The starting design is a 115-residue nanobody directed at a bacterial DUF86 domain-containing protein. All structures and binding effects described here are computed, and none has been measured. Residues are numbered sequentially along each chain, not by an antibody scheme.

Target sequence: MTGALADLPLKNKRQFLKNRHNIAAAESYLRRSLEALFDIGRHILAKSFGFPATEYKEIARGLQDKKILNEEEAELMRKMAGYRNRMVHFYHEITPEELHEICLNHLDEINLLLDRMLHSIGKKE

Starting design: QLQLVESGGGLVQAGGSMRLSCAASRNSNILGMGWHRQAPGKQRELVAKIFFNTIKYADSVKGRFTISRDNTKNTVYLQMNSLKVEDTAVYYCAALAVGDQERYWGQGTQVTVSS

Structure prediction before any mutation:
């Protein structure tokens, strides 16, 4: 976890927000991470369980129903679905301030979910 | 397996305060911890839980109870203020770990609020 976010001044909110390159890099990283998360989840449901999901919240529900994620892990993934939906729906844009907060406080949640789903793939063929 | 140890219960006068604590036996990737309670003749109900940066409270305790967590010790606290007789119950600590489908429960601690 020493990628592009390691170069950002996340601990200094004012410095982070002052430079639009920080904001753009964080947005790009967050978007790609959430896309990967839900693509993996969709793949698991379709390939391993024959459950094709199209909506992000359906994917989280399906992973809970198939016991890939427990109740609180699924709650976290539904929160991530909310972030991803807001990133593609211009009515509810994620502000630079909220983006900073997500990157500072919620990347561990995304990484936990990725790890859980990748573990599931490695454990089941 | 994860073991949860509650402390801090007992007898208190209505209007008083009490603080419960619950420590997990090991640091085992606990997602969230919280408190449930079971009054005599009633089903166990959620009181408060905290997981990551999210906190949830039952409506009946909002503004009176505060949950907090010490992540370095895997310990959760419930500060209970303005206690009412209706808060009398056995309070159970609960935790859910990464990858586990079932919650772990403590033995429970009695809280009795006398008028």
């Amino acid at each position: 976890m020493t990628g592009a976010l390691a170069d950002l001044p996340l601990k200094n909110k004012r410095q982070f927000l002052k430079n639009r390159h920080n904001i753009a890099a964080a947005e790009s990283y967050l978007r790609r991470s959430l896309e990967a998360l839900f693509d993996i989840g969709r793949h698991i449901l379709a390939k391993s369980f024959g459950f094709p999901a199209t909506e992000y919240k359906e994917i989280a529900r399906g992973l809970q129903d198939k016991k890939i994620l427990n109740e609180e892990e699924a709650e976290l993934m539904r929160k991530m679905a909310g972030y991803r939906n807001r990133m593609v729906h211009f009515y509810h844009e994620i502000t630079p301030e909220e983006l900073h907060e997500i990157c500072l406080n919620h990347l561990d949640e995304i990484n936990l979910l990725l790890d859980r789903m990748l573990h599931s793939i490695g454990k089941k063929e | 397996q994860l073991q949860l140890v509650e402390s801090g219960g007992g007898l208190v006068q209505a209007g008083g305060s009490m603080r419960l604590s619950c420590a997990a036996s090991r640091n085992s990737n606990i997602l969230g911890m919280g408190w449930h309670r079971q009054a005599p003749g009633k089903q166990r109900e959620l009181v408060a839980k905290i997981f990551f940066n999210t906190i949830k409270y039952a409506d009946s305790v909002k503004g009176r109870f505060t949950i907090s967590r010490d992540n370095t010790k895997n310990t959760v606290y419930l500060q209970m203020n303005s206690l009412k007789v209706e808060d009398t119950a056995v309070y159970y600590c609960a935790a859910l770990a990464v990858g586990d489908q079932e919650r772990y429960w403590g033995q429970g601690t009695q809280v009795t609020v006398s008028s």

The binder sits on an acidic, mostly helical surface. In CDR2, K49 forms salt bridges with target E72 and E75, K56 pairs with target E75, and N53 hydrogen-bonds to the backbone of target N105. Binder F51 lies against target E72, E75 and L76, and binder F52 against target L76, D108, E109 and L112. In CDR1, L31 touches target E72.

CDR3 uses its backbone for hydrogen bonds, from A97 and D100 to target N70 and from G99 to target E73. Among its side chains, L96 meets target N70 and E72, V98 target R116, and Q101 target K67 and N70, while R103 pairs with target E71. This design is the first reference, the best so far against which a variant is compared.

## Variant 1: F52I+G99T

Against the reference, F52I+G99T likely loses on binding by a wide margin. Binder F52 had covered the patch around target L76 and L112, and binder G99 had bonded to target E73. The variant cannot be placed reliably, and this pair alone does not separate the effects of its edits.

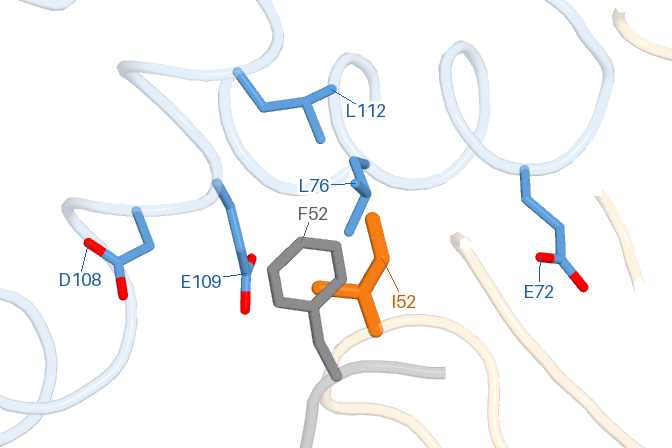
F52I, with the variant laid onto the reference pose near target E72, L76, D108, E109 and L112; the old side chain is gray, the new one orange and the target residues blue. Only one of the repeated predictions is pictured each time, with dashes for its possible hydrogen bonds; the text counts only contacts that most of the models share.

## Variant 2: F52I

Once F52I is made, the predicted interaction is severely undermined. No dependable binding mode replaces the ring's contacts, so this CDR2 edit is damaging even without G99T. Isoleucine branches next to the backbone and may fit poorly in this loop.

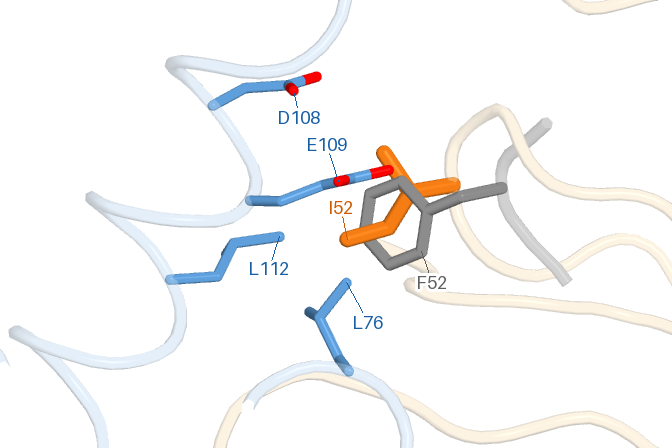
F52I beside target L76, D108, E109 and L112.

## Variant 3: L96R

For the L96R variant, the computed affinity improves. Arginine keeps leucine's contacts with target N70 and E72 and adds salt bridges to E71 and E72, so the gain plausibly comes from placing a positive charge beside acids. Elsewhere, binder T54 gains a hydrogen bond to target E109, while binder F52 leaves target L76. L96R is carried forward.

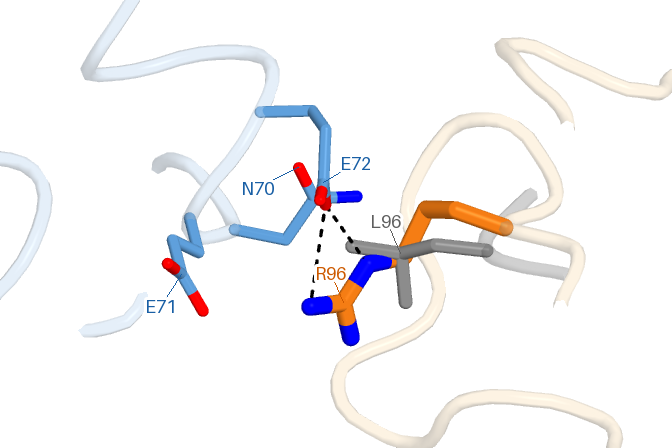
L96R beside target N70, E71 and E72.

## Variant 4: R96F

Per the model, binding after R96F moves sharply downward. Phenylalanine cannot form arginine's salt bridges to target E71 and E72, and no trustworthy complex emerges. Since uncharged leucine did allow one, the rigid ring may also fit badly.

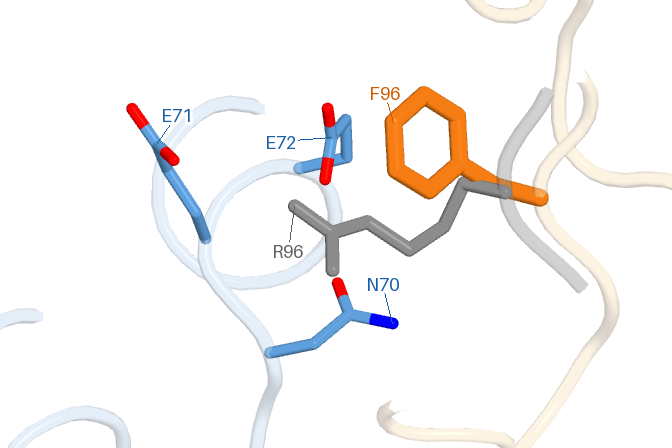
R96F beside target N70, E71 and E72.

## Variant 5: R96E

Against the target, R96E is expected to make a much worse binder. The edit puts an acid where arginine paired with target E71 and E72. Repulsion is the likely cause, though the new contacts are too uncertain to read.

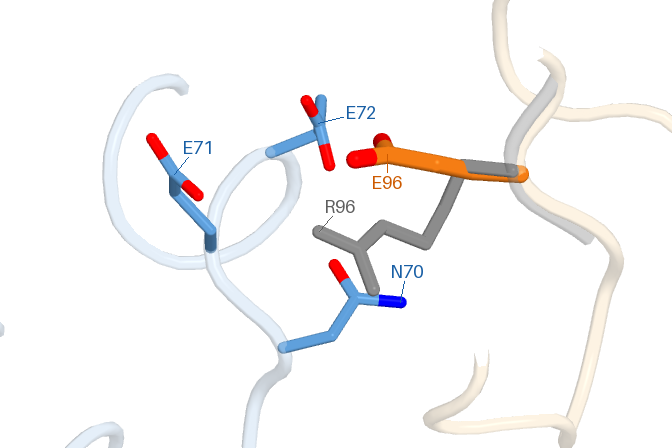
R96E, overlaid on the reference pose, with target N70, E71 and E72.

## Variant 6: D100P+R103K

D100P+R103K likely loses heavily to the reference. In CDR3, the D100 backbone had bonded to target N70, and R103 had paired with target E71 and E72. Proline lacks a backbone NH and lysine has a shorter reach, but with no reliable structure and both edits made together, neither can be singled out.

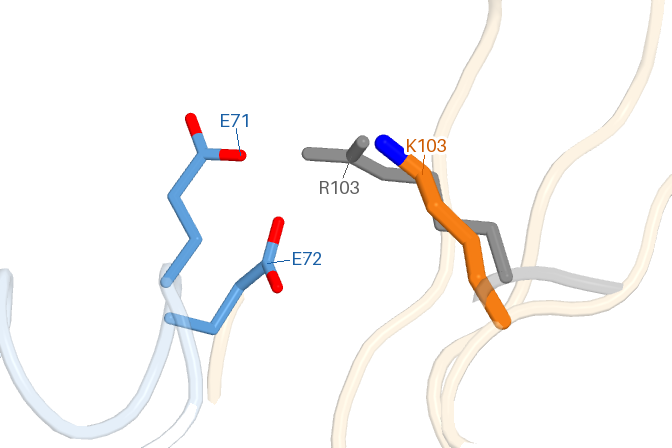
R103K, overlaid on the reference pose, with target E71 and E72.

## Variant 7: R103N

With R103N in place, the modelled interaction is greatly weakened. Short, neutral asparagine cannot replace the salt bridges to target E71 and E72, which may be why the binder finds no convincing position.

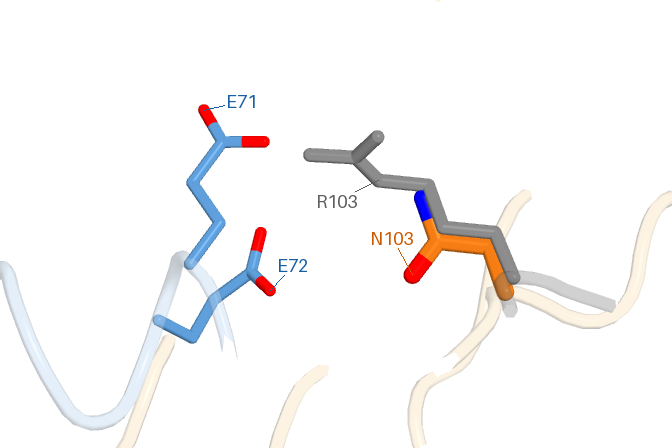
R103N, overlaid on the reference pose, with target E71 and E72.

## Variant 8: R103F

For R103F, the predicted affinity declines steeply. The charge facing target E71 and E72 is again removed, and the binding mode is again unresolved. Bulk appears to be no better a substitute for arginine than neutral polarity.

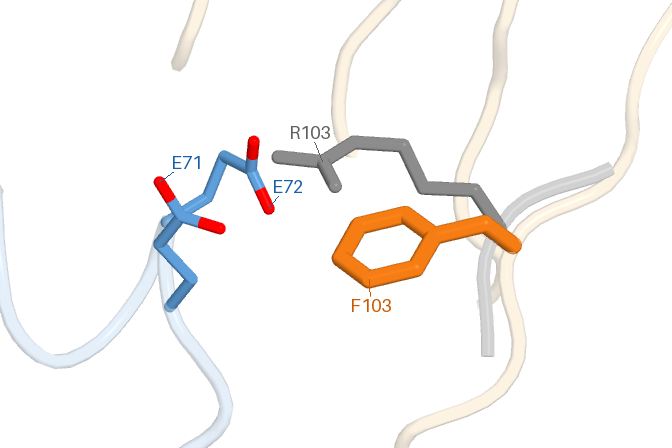
R103F, overlaid on the reference pose, with target E71 and E72.

## Variant 9: F51Y+V98Y

Computed binding after F51Y+V98Y moves neither clearly up nor down. Binder Y51 retains contact with target E72 and L76 and adds a hydrogen bond to E75. Binder Y98 touches target L112 but loses valine's contact with target R116. The effects may cancel or may both be small, and the reference stays.

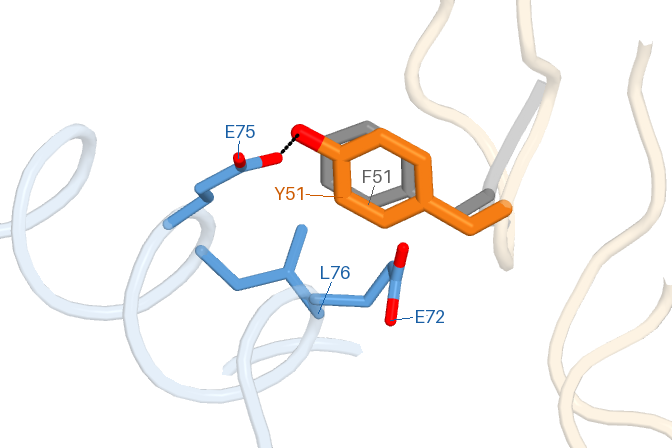
F51Y beside target E72, E75 and L76.

## Variant 10: L31Y

L31Y makes for a worse binder in the prediction. In the reference, this CDR1 leucine touches target L112, and tyrosine keeps that contact while adding hydrogen bonds to target N70 and E73. However, binder G99 loses its bond to target E73, R96 its bridge to target E71, and T54 its bond to target E109. The larger side chain seems to gain at the expense of the existing network.

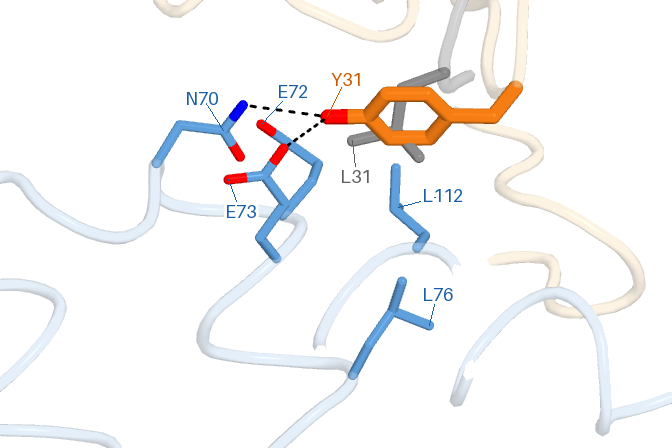
L31Y among target N70, E72, E73, L76 and L112.

## Variant 11: N53M+R96F

Against the reference, N53M+R96F likely loses badly on binding. Binder N53 had bonded to the backbone of target N105, and binder R96 had bridged target E71 and E72. No credible arrangement is found, as with R96F alone, so the result says little about methionine.

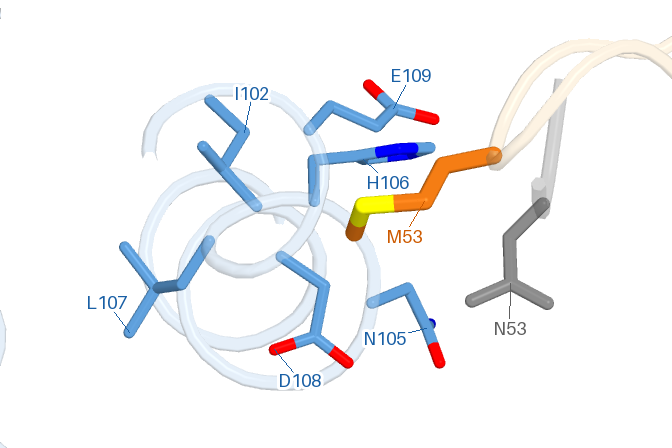
N53M, overlaid on the reference pose, near target N105, H106, D108 and E109.

## Variant 12: G32S+V98I

Once G32S+V98I is made, the predicted interaction is strengthened. In CDR1, S32 reaches target E72, where glycine had no consistent contact. In CDR3, I98 keeps valine's contacts with target L112 and R116 using a larger nonpolar side chain. Binder K49 gains a bridge to target E71 and F52 regains target L76, although binder T54 loses its bonds to target K79 and E109, and R103 its bridge to target E72. Either edit could account for the gain, and both join L96R in the reference.

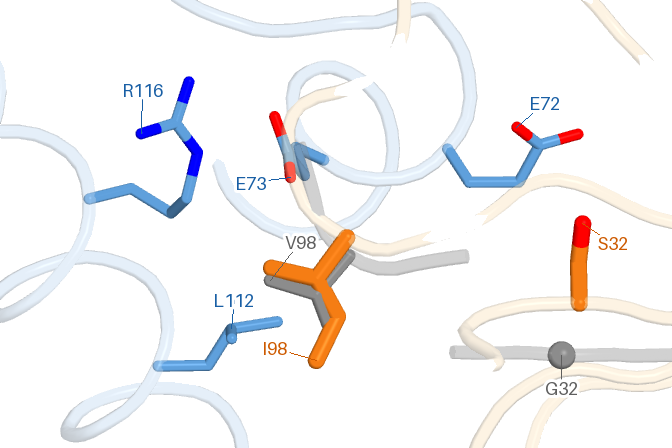
G32S and V98I with target E72, E73, L112 and R116.

## Variant 13: L31I

For the L31I variant, the expected affinity declines. Leucine now rests against target E72 and E73, whereas isoleucine keeps only E73. Binder F51 also loses target L76, and F52 loses target D108. New hydrogen bonds from binder S32 to target E72 and binder N53 to target E109 apparently do not compensate, which suggests that leucine's shape matters.

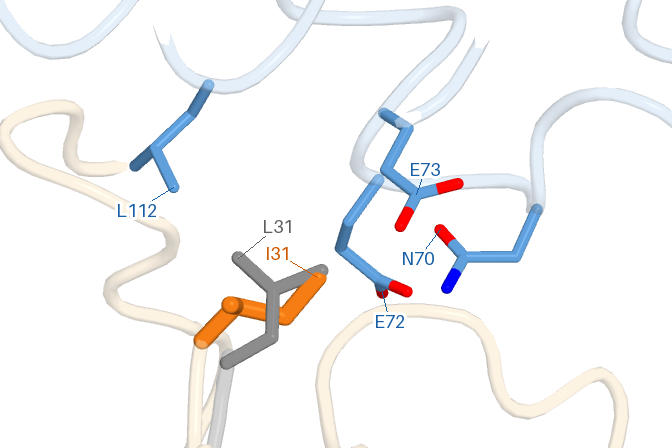
L31I among target N70, E72, E73 and L112.

## Variant 14: T54F

Per the model, binding after T54F moves downward. This CDR2 threonine only grazes target K79, while phenylalanine lies against target L76, K79 and H106. Binder N53 gains a bond to target E109, but F51 loses target L76 and F52 loses target D108. The added ring may crowd its aromatic neighbors.

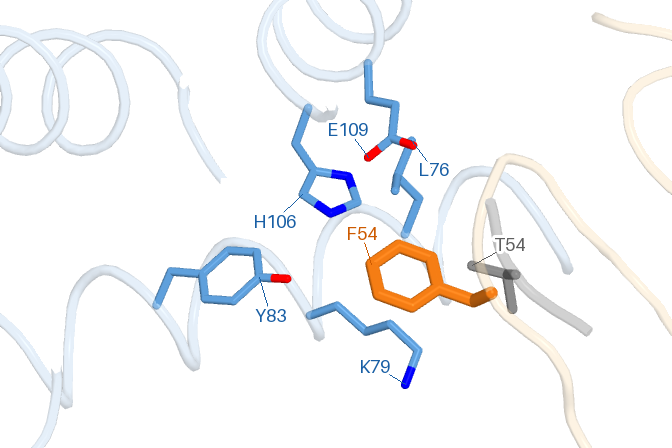
T54F among target L76, K79, Y83, H106 and E109.

## Variant 15: R96K

R96K is predicted to make a far worse binder. Lysine keeps contact with target N70 and the bridge to E72, but not the bridge to E71. Binder K49 also loses target E71 and A97 its backbone bond to target N70, although R103 regains target E72. Charge alone seems insufficient: arginine's broad guanidinium group may be needed to span both acids.

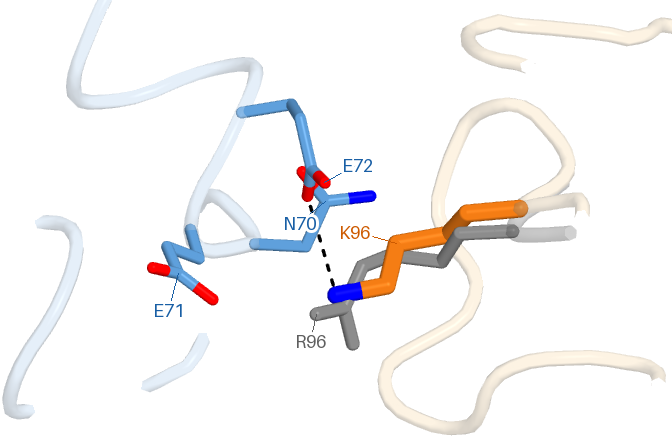
R96K beside target N70, E71 and E72.

## Variant 16: F52G

Against the reference, F52G likely wins on binding. Glycine gives up the ring's packing against target L76, D108, E109 and L112, and only brushes E109. In exchange, the backbones of binder N53 and T54 hydrogen-bond to target E109, and T54 also bonds to target K79. Glycine may let CDR2 settle in a way that branched isoleucine cannot, though F52I was tried on an earlier reference. F52G is kept.

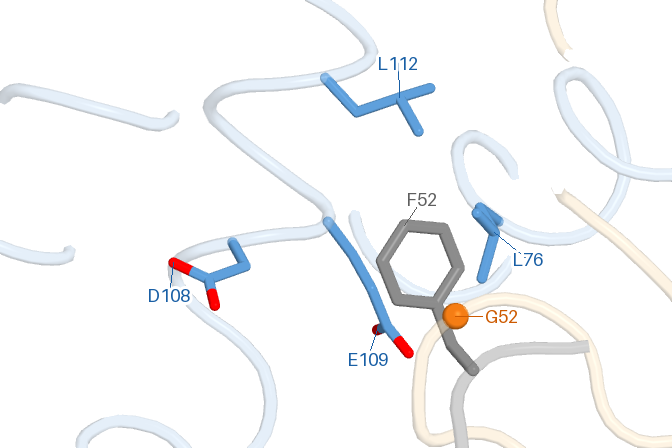
F52G beside target L76, D108, E109 and L112.

## The final design

The best design overall is G32S+F52G+L96R+V98I. It is predicted to bind far better than the start, and its interface is modelled with confidence.

Final sequence: QLQLVESGGGLVQAGGSMRLSCAASRNSNILSMGWHRQAPGKQRELVAKIFGNTIKYADSVKGRFTISRDNTKNTVYLQMNSLKVEDTAVYYCAARAIGDQERYWGQGTQVTVSS

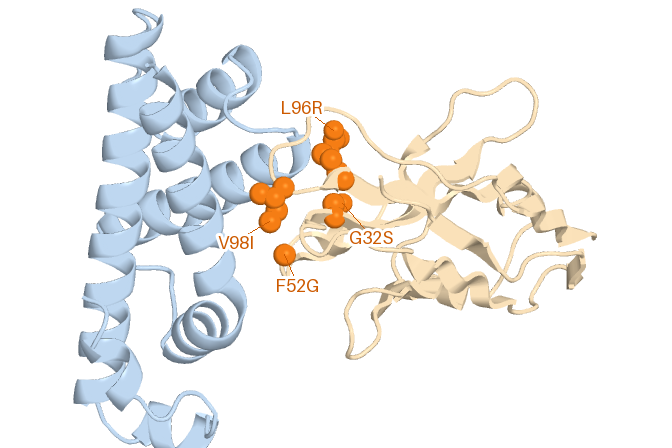
The final complex, with the target pale blue, the binder pale orange and the side chains that differ from the start as orange spheres.

## What this target wants

The predictions favor positive charge facing target E71, E72 and E75. Binder positions 96 and 103 do best with arginine, while K49 and K56, never edited, supply further salt bridges. They also favor loops whose backbones can hydrogen-bond to the target, CDR3 to N70 and E73 and CDR2 to E109, the latter helped by glycine at binder position 52.

Around this polar core, the favored binder has leucine at 31, threonine at 54, and serine at 32 together with isoleucine at 98. It keeps an aromatic ring at 51 over target L76. The predictions argue against replacing either arginine, even with lysine at 96, against isoleucine at 31 or 52, and against large rings at 31 or 54, whose new contacts come with the loss of existing ones.